Client: The target is ribonuclease BN from Metallosphaera tengchongensis, possibly one domain of it: MLNFDNMIWNKLVVYLDLRMKGKKVSFLNLGSSLGISDKSNKLNAIVFTISENENIDLNKVIEVLSFAKTMRIEALMAIVDKYGDITYYNLEEISLHK

The starting nanobody is: QVQLQESGGGLVQAGGSLRLSCAASGRTFSIKIMGWFRQAPGKEREFVAAIVWEYGLTNYADSVKGRFTISRDNAKNTVYLQMNSLKPEDTAVYYCAAKTFSTGSSGYDYWGQGTQVTVSS

Backbone model:
Amino acid sequence: MLNFDNMIWNKLVVYLDLRMKGKKVSFLNLGSSLGISDKSNKLNAIVFTISENENIDLNKVIEVLSFAKTMRIEALMAIVDKYGDITYYNLEEISLHK
Amino acid sequence: QVQLQESGGGLVQAGGSLRLSCAASGRTFSIKIMGWFRQAPGKEREFVAAIVWEYGLTNYADSVKGRFTISRDNAKNTVYLQMNSLKPEDTAVYYCAAKTFSTGSSGYDYWGQGTQVTVSS
């Protein structure tokens, strides 16, 4: 069961981490996703955020991958633990066998 | 459910500029991404540029980066491709495309009929 507070928490924690690393970050209206862009508004990546204890909704992952493929950008997954520590994965490296 | 019509193609000298337009009609509120593609005779269709409709975030093929600019006018449901510093290699039929999320399909869902761009040397 997904809690709105958990979605907001995941987005905020990842947003702050990326901003601290000097990235320009946008909130995308695509589930729990953020966009990484540059000063020219070029979109470089989409980041799907999820809690470490949350079941992965494959429909949402497919949606993010479709967006990334359509925009010709990278797709990343950011897994947030309860302490706010983040692990980033490249979704292209996790491609499904199907 | 979405119809796309390109305009603005033509003949132009190398080094010149041209602006393409793509007017969208129908269920335009469902559009999430608009893109431009091109196809030269005997070649496969290739990506040129895309824009995220709601946010104006863009991406470009390396071959056009710095020369082409994609933009949008939400009030007119129109996307533009400003092409500067044109080269003969840019000669192609240019297609407008739209992505919606009405289905789970990947890639662009709707395509225009294309507009010819010819760059003379």

Where do they meet?

Consultant: Everything said here about structure and binding comes from computation, not measurement. Numbering runs sequentially along each chain. The binder's Ile33, Ala50 and Val52 cover a helical patch formed by the target's Phe67, Thr70 and Met71. CDR2 also reaches the target loops at Leu28 and Asn41 to Leu43, while CDR3 lies against the helix.

Client: What does the binder swap G107V do to binding?

Consultant: Predicted binding is essentially unchanged. Gly107 in CDR3 only grazes target Thr70, and valine finds no lasting contact. The working design stays the starting sequence.

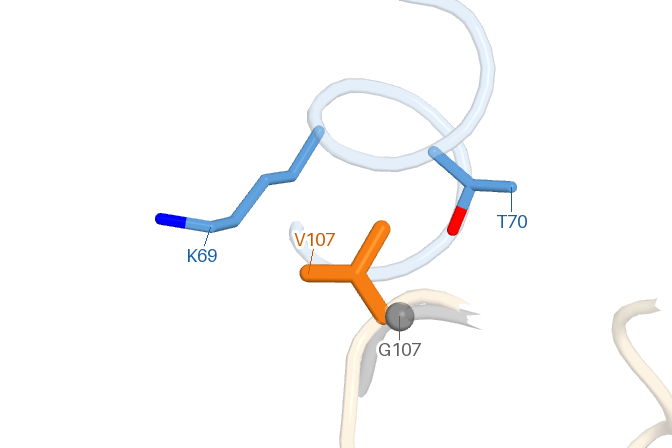
G107V near target Lys69 and Thr70, with the old side chain gray, the new orange and target residues blue. In every panel, a dashed line is a polar contact in that particular model; some don't hold up in repeat predictions, and the text doesn't count them.

Client: Does the variant with Y55S, L57T, N59D and Y108F bind more tightly?

Consultant: No, predicted binding is far weaker, with no reliable pose. The original residues touch target Leu28, Leu43, Met71 and Thr70 respectively, so several supports change at once.

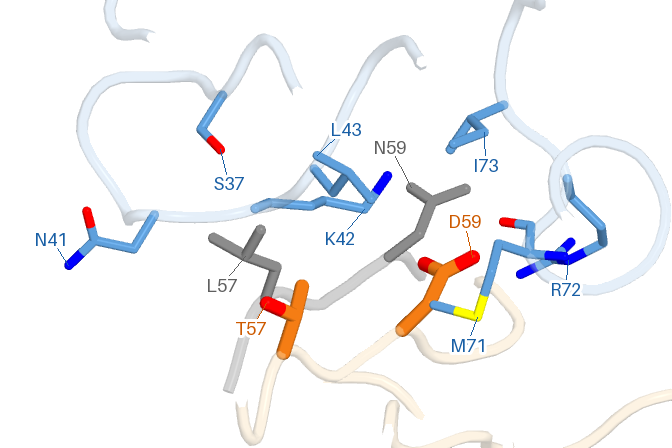
N59D and L57T near target Asn41, Leu43, Met71 and Arg72.

Client: What is expected from L57V, N59D, S106W and Y108F?

Consultant: Binding is likely much impaired, again without a dependable pose. Binder Asn59 hydrogen-bonds to the backbone of target Met71 and Arg72. Aspartate lacks its donor group, a plausible but unisolated cause.

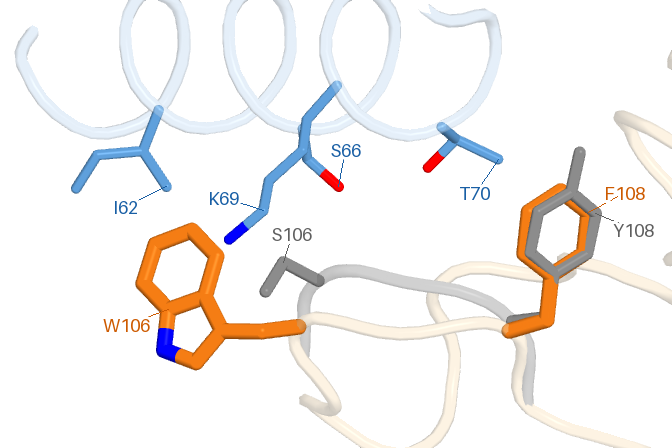
S106W and Y108F overlaid on the earlier pose, near target Ser66, Lys69 and Thr70.

Client: Would I33H, A50R, K99S and G107S disrupt binding?

Consultant: Yes, severely, the predictions say, and no clear pose emerges. Binder Ile33 and Ala50 rest on target Met71, whose greasy side chain may reject bulky polar partners.

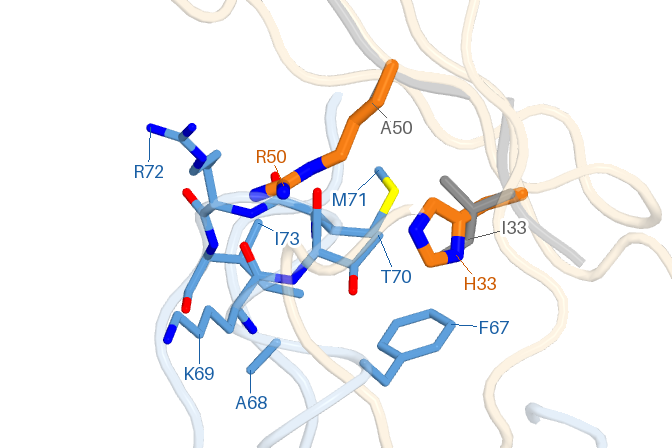
I33H and A50R overlaid on the earlier pose, near target Phe67, Thr70 and Met71.

Client: Is the target held less tightly after S102R and G104L?

Consultant: No, more tightly in the model. Neither original CDR3 residue has a steady contact, nor does Arg102, but Leu104 packs against target Ile62 and Glu63. That added nonpolar contact may explain the gain, though the swaps are not separated. Both enter the working design.

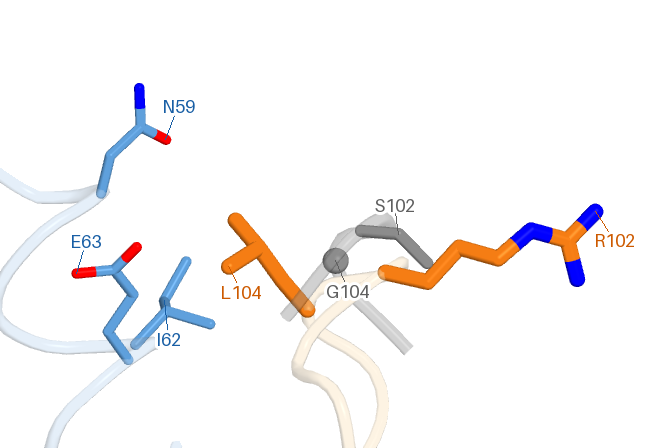
G104L and S102R near target Asn59, Ile62 and Glu63.

Client: Is the A50G, N59T, F101L and S106Y variant a worse binder?

Consultant: Yes, it is predicted to be much worse. Gly50 nearly loses target Met71, Thr59 drops the bond to target Arg72, and Leu101 gives up the phenylalanine's packing on target Ser66 and Phe67. Tyr106's wider contacts apparently cannot compensate.

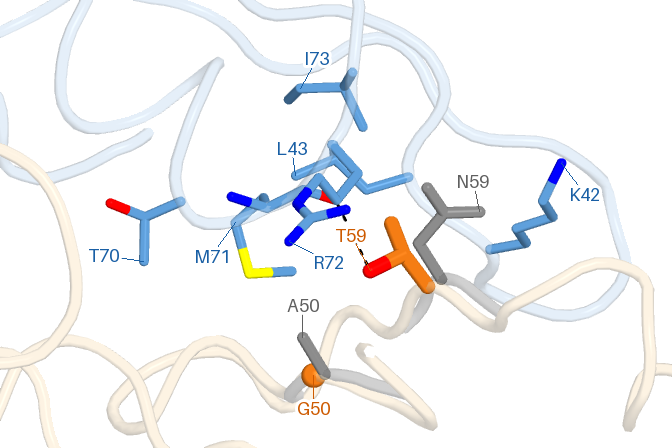
N59T and A50G near target Leu43, Met71 and Arg72.

Client: What effect does S106D have?

Consultant: Predicted binding becomes stronger. Ser106 in CDR3 already lies against target Lys69; aspartate keeps that packing and adds a salt bridge. With only one swap, charge pairing is the likely reason. The working design gains Asp106.

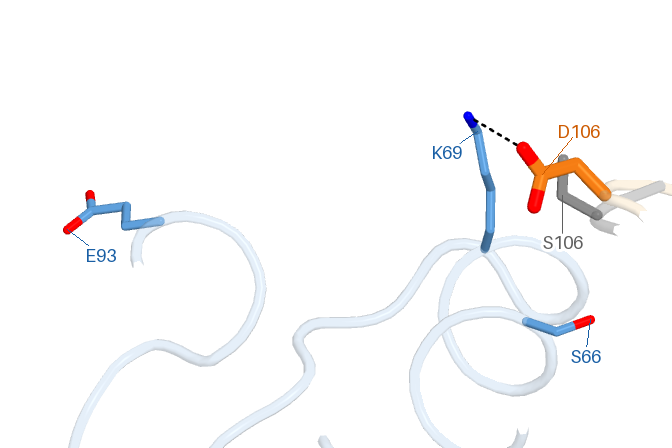
S106D near target Ser66, Lys69 and Glu93.

Client: Do L57T and F101Y tighten binding?

Consultant: No, computed binding is far weaker. Thr57 only brushes target Asn41 and Leu43, where leucine packs, and binder Thr58 loses its backbone bond to that asparagine. Tyr101 also slips off the target helix.

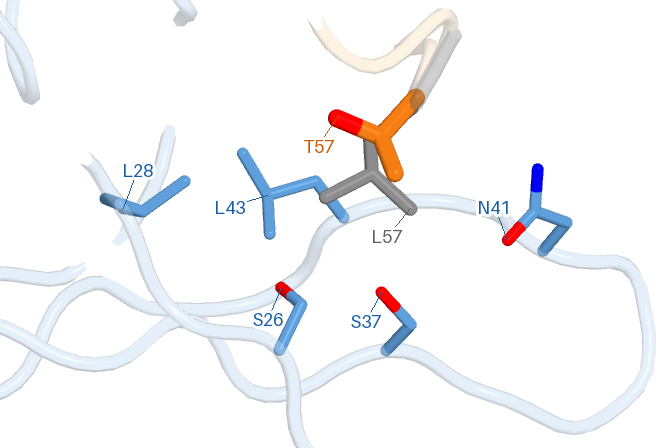
L57T near target Ser37, Asn41 and Leu43.

Client: What is the outlook for I33Y, I51W, Y55I and F101V?

Consultant: Binding is likely much impaired, and the pose is uncertain. Larger rings at binder positions 33 and 51 might crowd target Met71, while isoleucine cannot reproduce Tyr55's hydrogen bonding to the backbone of target Phe27 and Asn29.

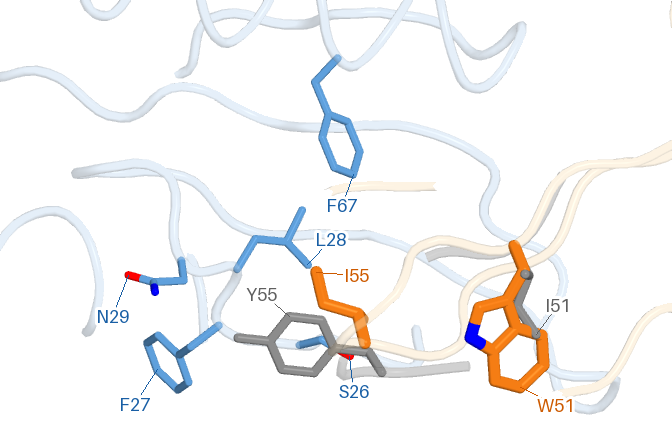
Y55I and I51W overlaid on the earlier pose, near target Phe27, Leu28, Asn29 and Phe67.

Client: Would I33V and L57F disturb binding?

Consultant: Yes, predicted binding weakens. Val33 keeps isoleucine's partners, and Phe57 adds target Ser26 and Ser37 to leucine's, so the contacts leave the loss unexplained.

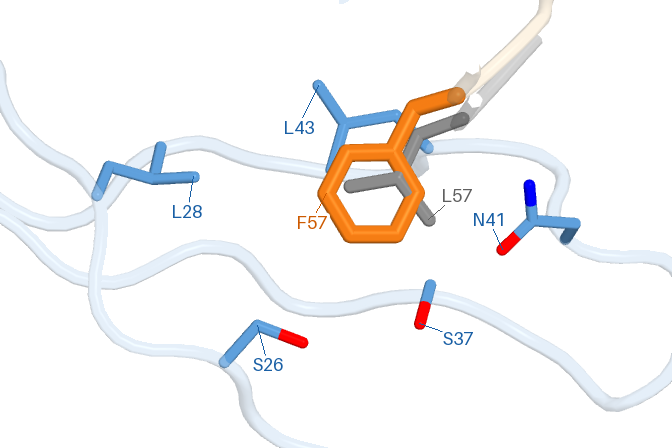
L57F near target Ser26, Ser37, Asn41 and Leu43.

Client: Is the target bound less tightly after Y55E and L57T?

Consultant: No, about equally in the model. Glu55 stays on target Leu28 without tyrosine's hydrogen bonds, and Thr57 packs only on target Leu43. New bonds from binder Gly56 and Thr58 to target Asn41 may compensate. Neither swap is kept.

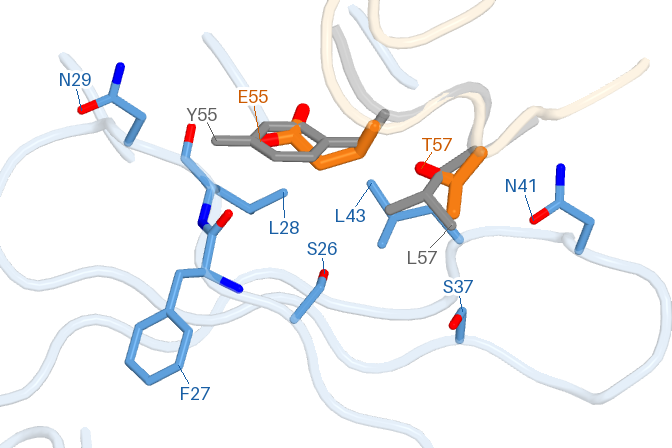
L57T and Y55E near target Leu28, Asn29, Asn41 and Leu43.

Client: Is the V52Y, L57A, F101M and D106Q variant worse?

Consultant: Yes, far worse by prediction. Tyr52 newly reaches target Leu28, but Ala57 loses target Asn41, Met101 has no stable partner, and neutral Gln106 forfeits the salt bridge to target Lys69.

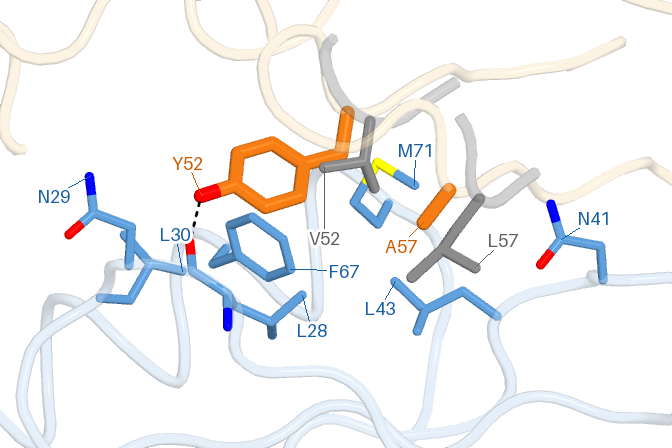
V52Y and L57A near target Leu28, Leu43, Phe67 and Met71.

Client: What does L57T do alone?

Consultant: Predicted binding becomes much weaker, although threonine still touches target Asn41 and Leu43. Leucine's longer nonpolar chain may fit better, but the same swap is tolerated alongside Y55E, so context evidently matters.

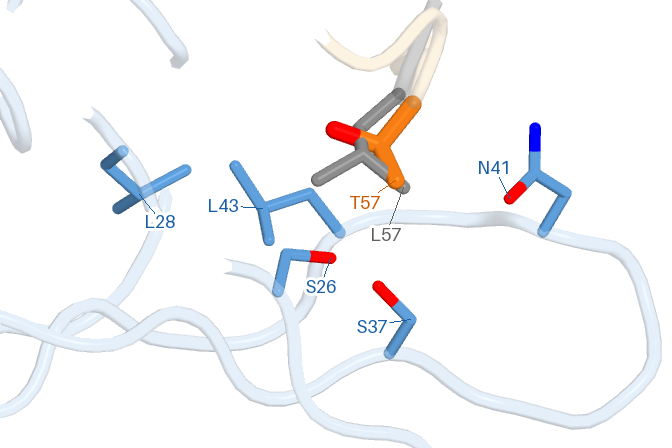
L57T near target Leu28, Asn41 and Leu43.

Client: Do N59Y and L104V give tighter binding?

Consultant: No, it is predicted to be far weaker, with no trustworthy pose. Tyrosine may not fit where asparagine bonds to the target backbone, and valine may fall short of target Ile62.

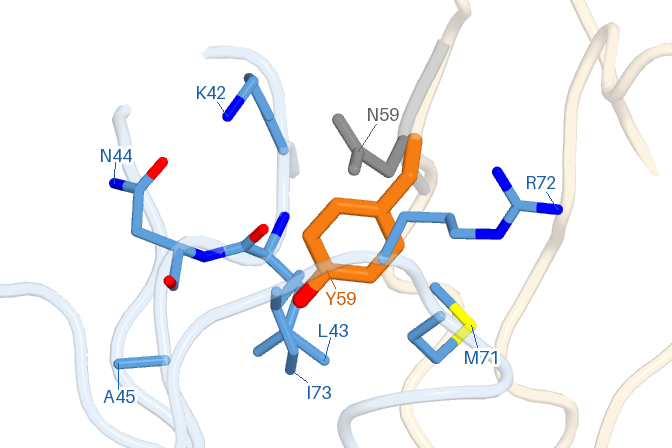
N59Y overlaid on the earlier pose, near target Leu43, Met71 and Arg72.

Client: What should I expect from Y108F?

Consultant: Binding is likely comparable. The CDR3 ring still packs on target Thr70 but loses its hydrogen bond there, while binder Lys99 gains one to target Ser66. The hydroxyl seems dispensable, though the working design keeps tyrosine.

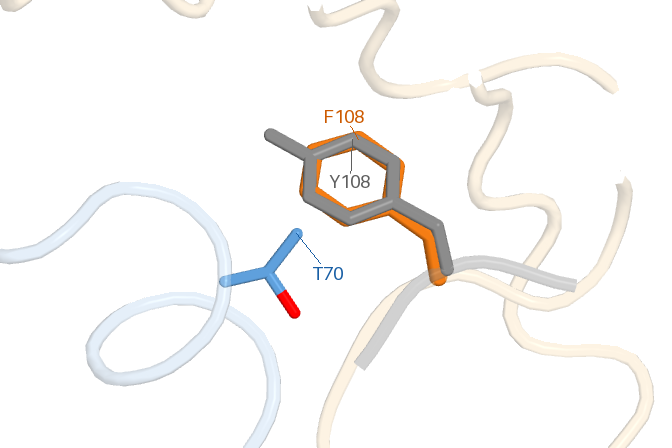
Y108F beside target Thr70.

Client: Would K99E and F101H disrupt binding?

Consultant: Yes, predicted binding drops. Glu99 adds a hydrogen bond to target Thr70, but His101 leaves the helix, binder Ser105 loses its bond to target Ser66, and the Asp106 salt bridge breaks. These losses suggest CDR3 sits less well.

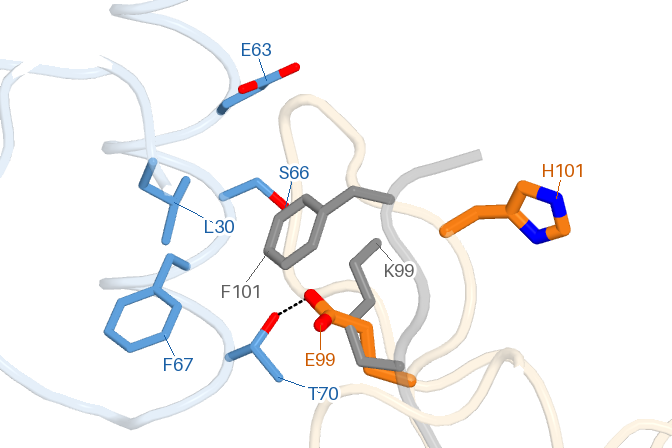
K99E and F101H near target Ser66, Phe67 and Thr70.

Client: Is binding looser after K32L, Y55E, T103S and Y108F?

Consultant: No, it is modelled as tighter. Leu32 in CDR1 packs on target Phe67 and Ser103's backbone bonds to target Ser66, where neither predecessor holds a contact. Glu55 retains target Leu28 and Asn29, and Phe108 retains target Thr70. Binder Lys99 gains bonds to target Ser66 and Thr70, while binder Phe101 leaves the helix. No single swap can take the credit, and all four join the working design.

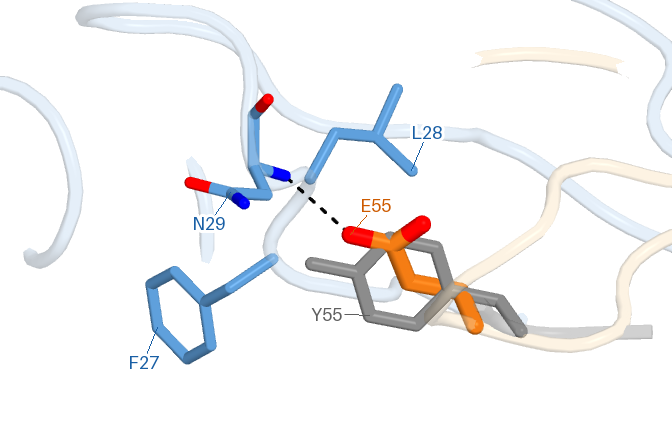
Y55E near target Phe27, Leu28 and Asn29.

Client: Is the T58N variant worse?

Consultant: No, it is predicted to be equivalent. This CDR2 position bonds to target Asn41 and Leu43 backbone to backbone, which either residue can do. Thr58 stays.

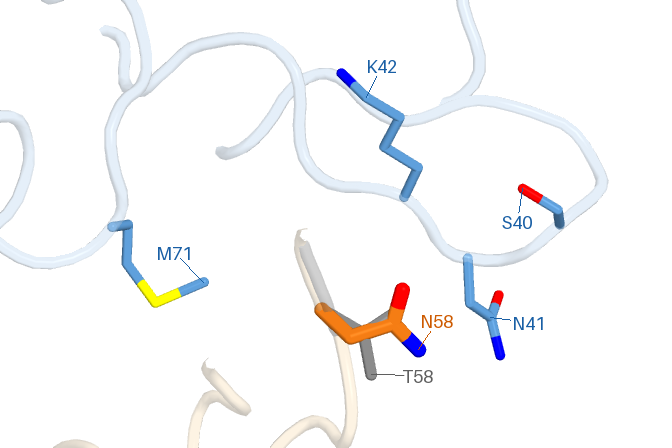
T58N near target Ser40, Asn41 and Lys42.

Client: What do A50W and E54F do to binding?

Consultant: Predicted binding becomes far weaker, with no credible pose. Binder Glu54 hardly reaches target Asn29, whereas Ala50 sits directly on target Met71, so crowding by tryptophan is the likelier cause.

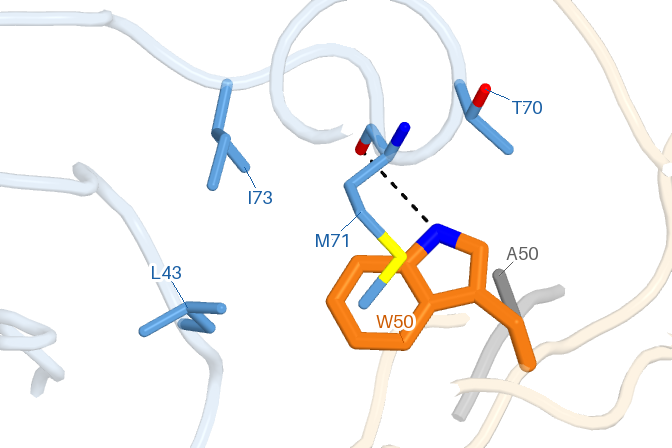
A50W overlaid on the earlier pose, near target Leu43, Thr70, Met71 and Ile73.

Client: Which design is best overall?

Consultant: The one carrying K32L, Y55E, S102R, T103S, G104L, S106D and Y108F, predicted to bind far better than the start through a confidently modelled interface: QVQLQESGGGLVQAGGSLRLSCAASGRTFSILIMGWFRQAPGKEREFVAAIVWEEGLTNYADSVKGRFTISRDNAKNTVYLQMNSLKPEDTAVYYCAAKTFRSLSDGFDYWGQGTQVTVSS

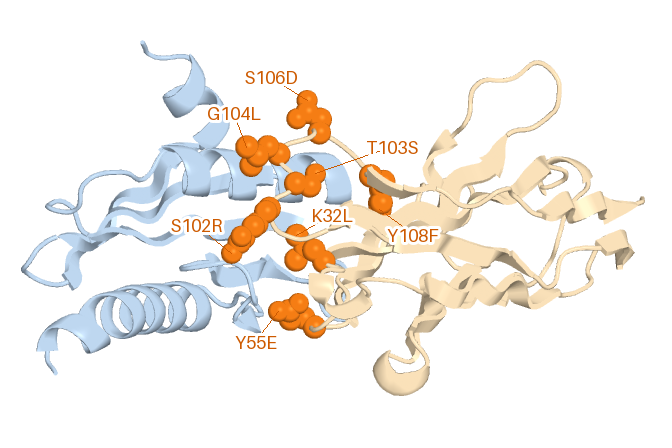
The final complex, target pale blue and binder pale orange, with side chains changed from the start as orange spheres.

Client: What does this target want from a binder?

Consultant: The predictions favor nonpolar cover for the target's Phe67, Thr70 and Met71, from binder Leu32, Ile33, a small Ala50, Val52 and a ring at 108. In CDR2, they favor Leu57 against target Leu43, backbone pairing at 58, and Asn59 bonding to the target backbone. In CDR3, they favor Lys99 at target Ser66 and Thr70, Leu104 on target Ile62, and Asp106 opposite target Lys69.

They disfavor replacing binder Leu57 in most settings, and variants that put bulk at 50, replace Ile33, Asn59 or Phe101, or lose the salt bridge, though these latter warnings rest on combined swaps.